# Designing a minibinder against bacterial NuoE

A lone tryptophan marks the binding site on NuoE, a subunit of bacterial NADH-quinone oxidoreductase. It sits on a helix, in a site that also spans polar strands and loops. A 64-residue, three-helix minibinder was mutated against this surface, each round starting from the best design so far, called the template. All structures and outcomes described here came from computation, and none was measured.

Target sequence: MAVQFSDATYQRFEETLSHYPTKQAALLPTFWLAQQEFGYLSLEVMEYIAQLLELSPAYVASVASFYTMLYRKPMGRFHLQVCTNLSCRLRGSDRIVDCVQDKLGIGLGQTTADQVFSLSEVECLGSCGTAPVVQVNDDYHENLTPDRVGHLLDGLAEKA

Starting binder sequence: SIHEDTIYFLKTSPQSPRILRRMAFQFLNYLRRSGEDSERTKERIEELEEIIEELEERIRREEQ

## Round 1. Tyr30 to His

For Tyr30 to His, in the binder's second helix, the model expected binding to hold. Both rings packed against the target's Phe66, so the smaller, more polar histidine apparently served as well as tyrosine. The starting design remained the template.

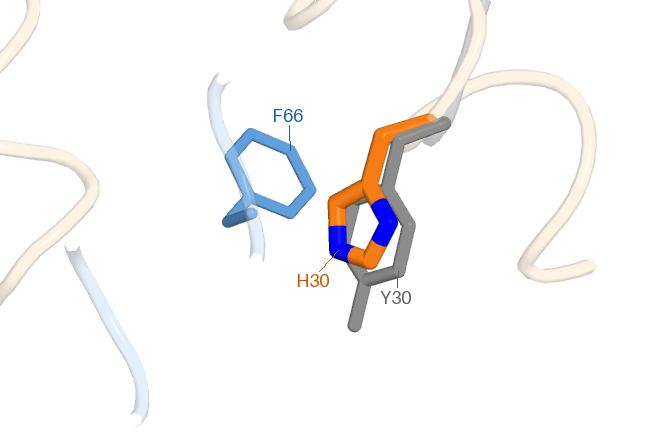
Tyr30 to His beside the target's Phe66, with the old side chain gray, the new one orange and target residues blue. In every panel, a dashed line is a polar contact in that particular model; the discussion ignores those that don't recur across predictions.

## Round 2. Pro14 to Asp

Predicted affinity after Pro14 to Asp was maintained relative to the template. Neither residue in this binder loop made lasting contact with the target, which may explain why the added charge mattered little. Proline stayed.

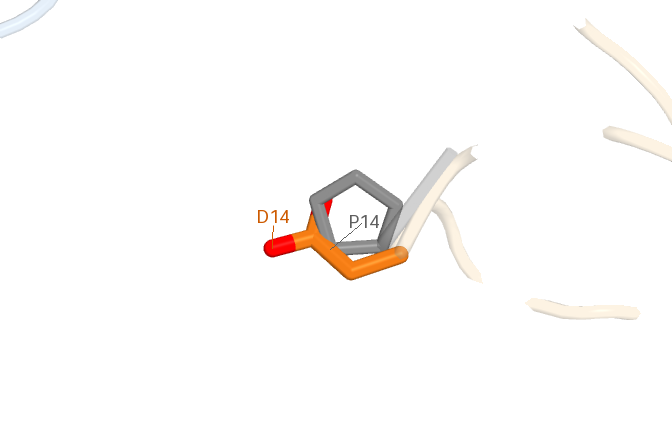
Pro14 to Asp, with no target residue near enough to draw.

## Round 3. Ile2 to Met

Ile2 was changed to Met in the binder's first helix, and the computed outcome was an improvement. Isoleucine had packed against the target's Val63, whereas methionine lay against Phe66 and Tyr67. Its longer, flexible side chain probably reached these aromatic rings more easily, and sulfur packs well against such rings. This design became the template.

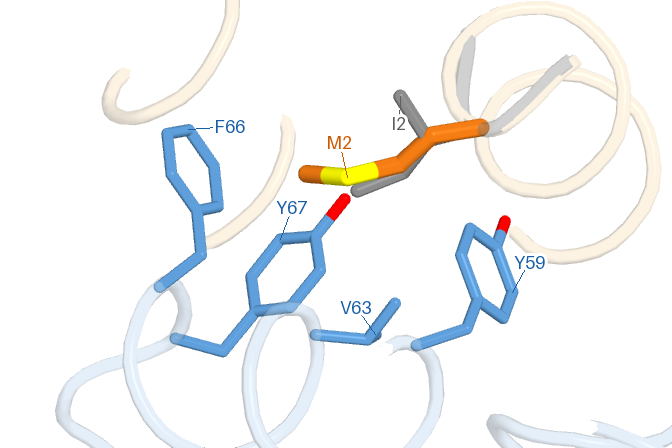
Ile2 to Met among the target's Tyr59, Val63, Phe66 and Tyr67.

## Round 4. Asp5 to Ala

With Asp5 to Ala, the model expected binding to fall. From the first helix, aspartate had hydrogen-bonded to the target's Gln24 and packed against Gln24 and Ala25. Alanine, whose methyl group cannot form that bond, only grazed those residues and Leu28. The binder's Gln26 also lost its hydrogen bond to the backbone of target Thr68, suggesting that the disturbance spread. Aspartate was retained.

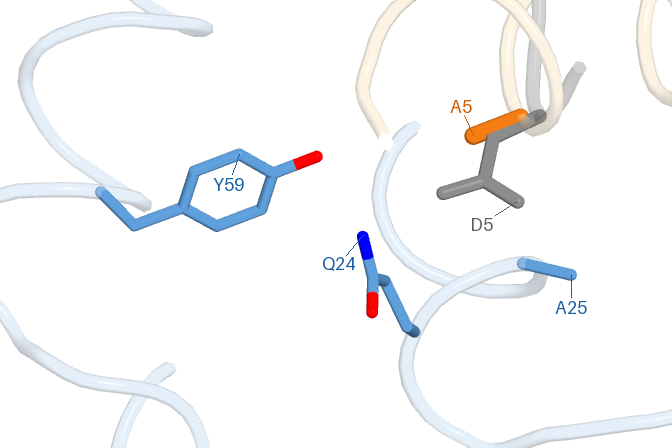
Asp5 to Ala near the target's Gln24, Ala25 and Tyr59.

## Round 5. Ser1 to His

Following Ser1 to His, predicted affinity decreased against the template. Both residues, at the binder's amino terminus, merely brushed the target's Gln24 and Tyr59, so the contacts did not explain the decline. Serine was kept.

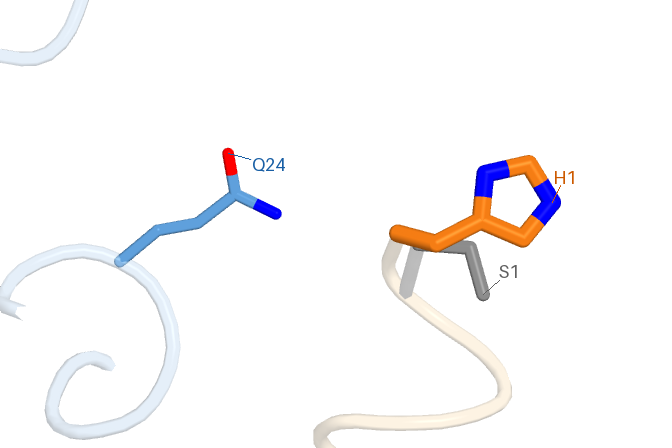
Ser1 to His beside the target's Gln24.

## Round 6. Phe25 to Met

Phe25 was replaced by Met in the second helix, with no real change in modelled binding. Phenylalanine had rested on Gly126 in a target loop, and methionine touched both Gly126 and Cys124. Either nonpolar side chain seemed able to cover the backbone that glycine leaves exposed. The template kept phenylalanine.

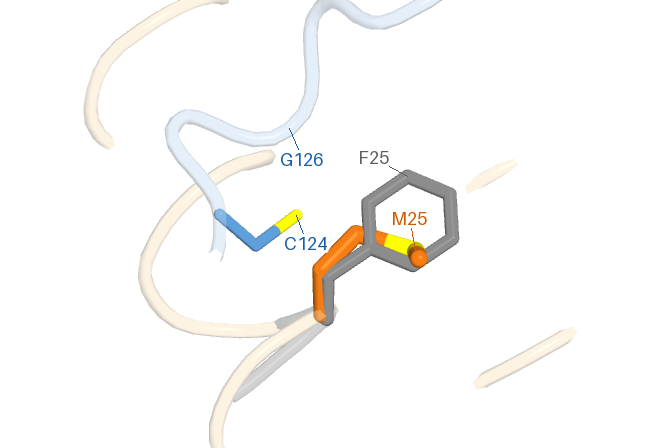
Phe25 to Met against the target's Cys124 and Gly126.

## Round 7. Gln15 to Val

For Gln15 to Val, binding was expected to stay level. Both residues packed from the binder's loop onto the target's Trp32, suggesting that this contact did not depend on glutamine's amide. The binder's Ile19 lost touch with target Met69 at no evident cost. The mutation was not adopted.

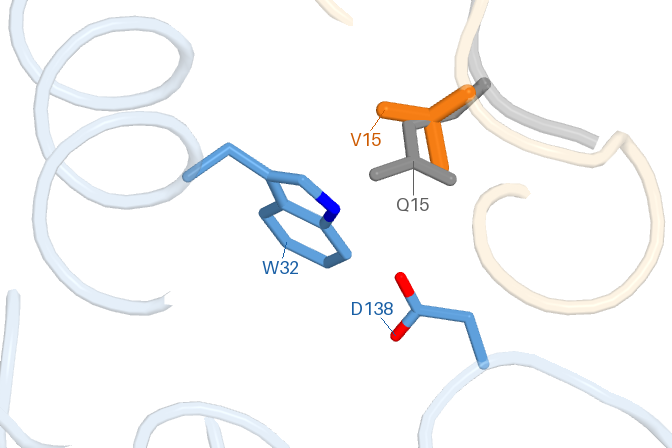
Gln15 to Val near the target's Trp32 and Asp138.

## Round 8. Arg22 to Lys

Computed affinity after Arg22 to Lys decreased relative to the template. From the second helix, arginine had hydrogen-bonded to the target's Thr68, Gln81 and Gln135 while packing on Met69 and Leu125. Lysine kept the charge, those bonding partners and the Leu125 contact, but neither it nor the binder's Ile19 packed on Met69. Arginine's broad, flat guanidinium group probably filled this space better than lysine's small amino tip. Arginine stayed.

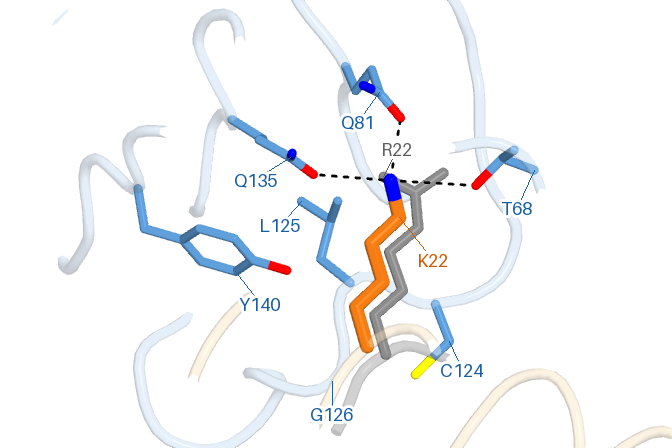
Arg22 to Lys amid target residues including Thr68, Gln81, Leu125 and Gln135.

## Round 9. Phe27 to Leu

Phe27 was changed to Leu in the second helix, and the predicted outcome was an improvement. Leucine packed on the target's Phe66, as phenylalanine had. The differences lay elsewhere: the binder's Thr6 gained packing against target Leu28 and Tyr67, while Ile19 lost Met69. A smaller side chain may have let the first helix settle closer to the target. This design, carrying Met2 and Leu27, became the template.

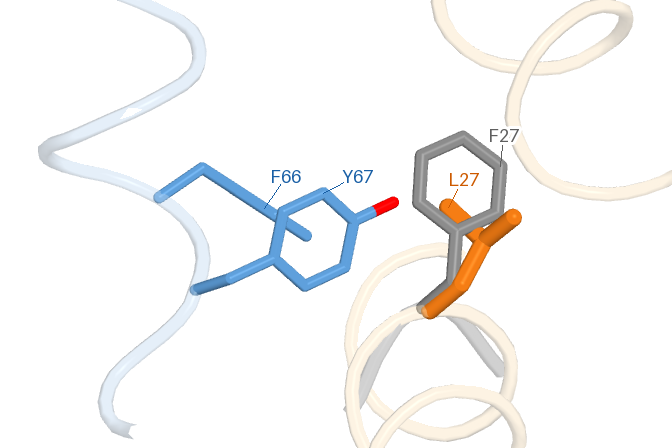
Phe27 to Leu beside the target's Phe66 and Tyr67.

## Round 10. Tyr30 to Phe

For Tyr30 to Phe, the model expected binding to hold. The ring still lay against the target's Phe66, so tyrosine's hydroxyl appeared to contribute little. The template was unchanged.

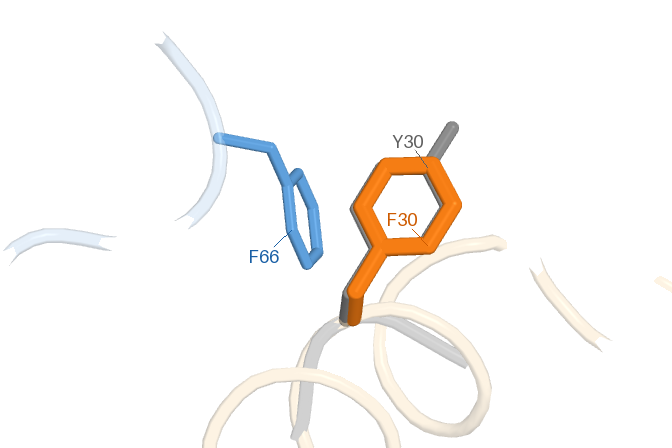
Tyr30 to Phe against the target's Phe66.

## Round 11. Phe9 to Lys

Following Phe9 to Lys, predicted affinity dropped far below the template's. From the first helix, phenylalanine had packed against the target's Leu28, Pro29 and Trp32. Lysine still reached Leu28 and Pro29 but lost the tryptophan. The binder's Ile19 also came away from Trp32, and its Gln26 lost a hydrogen bond to target Thr68. Replacing a ring with a charged chain in this hydrophobic patch probably loosened the surrounding interface. Phenylalanine was retained.

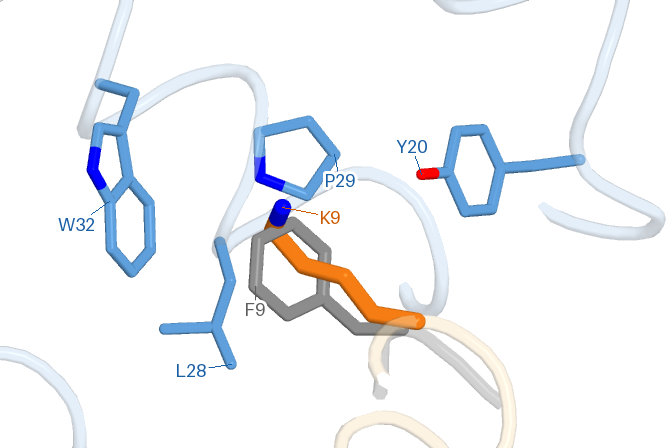
Phe9 to Lys among the target's Tyr20, Leu28, Pro29 and Trp32.

## Round 12. Leu27 to Val

Leu27 was shortened to Val, and modelled binding was essentially unchanged. Valine packed on the target's Tyr67 in place of Phe66, and the binder's Ile19 regained Met69. Either aliphatic residue seemed to fit, consistent with this position needing less bulk than phenylalanine. Leucine stayed.

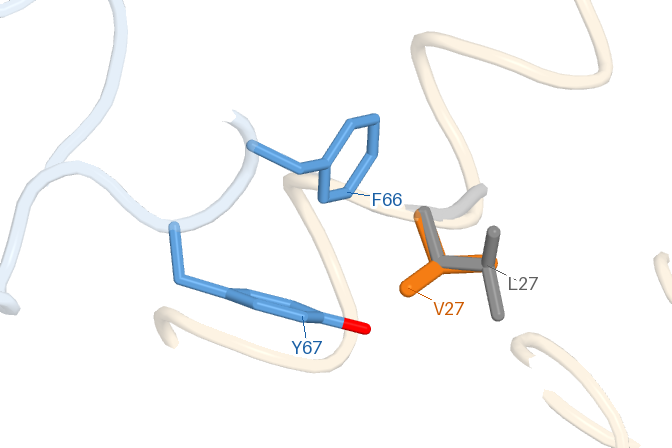
Leu27 to Val beside the target's Phe66 and Tyr67.

## Round 13. Arg40 to Glu

With Arg40 to Glu, the model expected binding to stay about the same. Neither residue, on the binder's third helix, steadily engaged the target, which probably made the charge reversal tolerable. Arginine was kept.

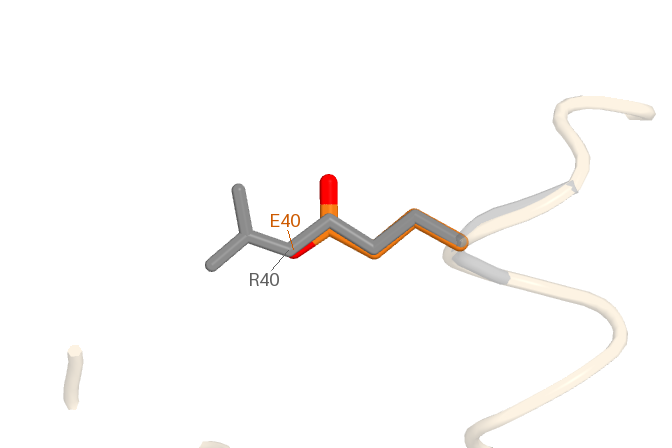
Arg40 to Glu, with no target residue close enough to show.

## Round 14. Ile45 to Lys

Predicted affinity after Ile45 to Lys was maintained. This third-helix position also lacked persistent target contact with either side chain, so the new charge apparently had no bearing on the interface. The mutation was not carried forward.

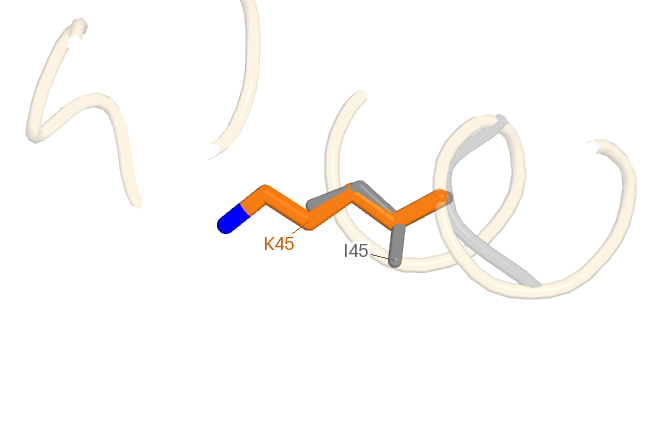
Ile45 to Lys, too far from the target for any of its residues to appear.

## Round 15. Arg33 to Ile

Arg33 was changed to Ile in the second helix, with no appreciable change in computed binding. Arginine had formed a salt bridge with the target's Glu123, whereas isoleucine made no stable contact. Salt bridges exposed to water often contribute little, which may have been the case here. The template kept arginine.

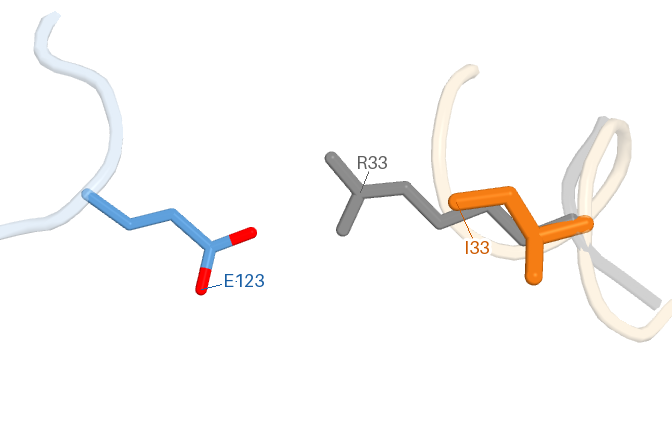
Arg33 to Ile near the target's Glu123.

## Round 16. Tyr30 to Trp

For Tyr30 to Trp, binding was expected to hold. The larger indole packed on the target's Phe66, as tyrosine, histidine and phenylalanine had, suggesting room for rings of varied size and polarity. Tyrosine remained.

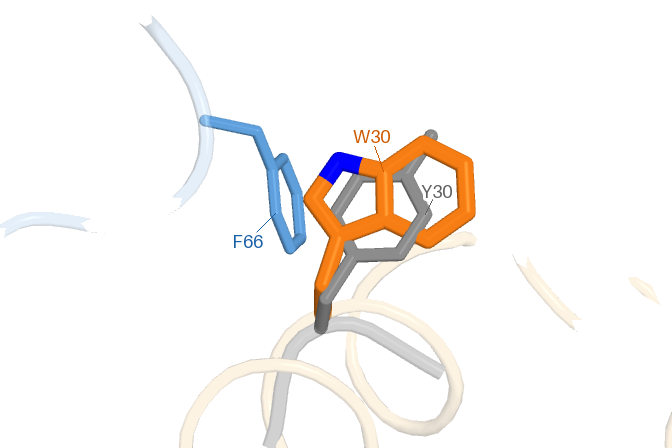
Tyr30 to Trp against the target's Phe66.

## The resulting design

The best design was the template from round 9, carrying Ile2 to Met and Phe27 to Leu. It was predicted to bind better than the starting design, and its interface was modelled with confidence. In this final model, Met2 lay against the target's Val63 and Phe66.

Final binder sequence: SMHEDTIYFLKTSPQSPRILRRMAFQLLNYLRRSGEDSERTKERIEELEEIIEELEERIRREEQ

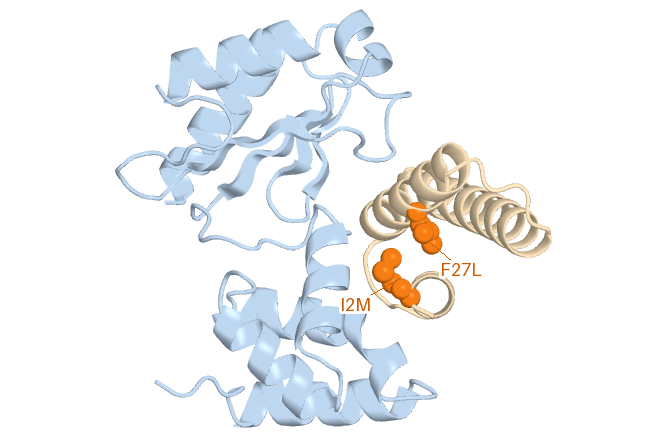
The final complex, with the target pale blue, the binder pale orange and the mutated Met2 and Leu27 side chains as orange spheres.

## What this target wants from a binder

The predictions favored hydrophobic cover for the target's Leu28, Pro29 and Trp32, supplied by the binder's Phe9. Near target Phe66 and Tyr67, they favored a long, flexible methionine at binder position 2 and a modest aliphatic residue, leucine or valine, at 27.

Among polar contacts, they favored the binder's Asp5, bonded to target Gln24, and its Arg22, which linked Thr68, Gln81 and Gln135 while packing on Met69. The binder's Thr6, Tyr8, Arg18, Ile19, Arg21, Met23 and Gln26 also lined the interface, but were never varied.

Binder position 30 accepted every ring tried, and positions 14, 15, 25, 33, 40 and 45 each tolerated the one substitution tested. The predictions argued most strongly against lysine at position 9, and also against lysine at 22, alanine at 5 and histidine at 1.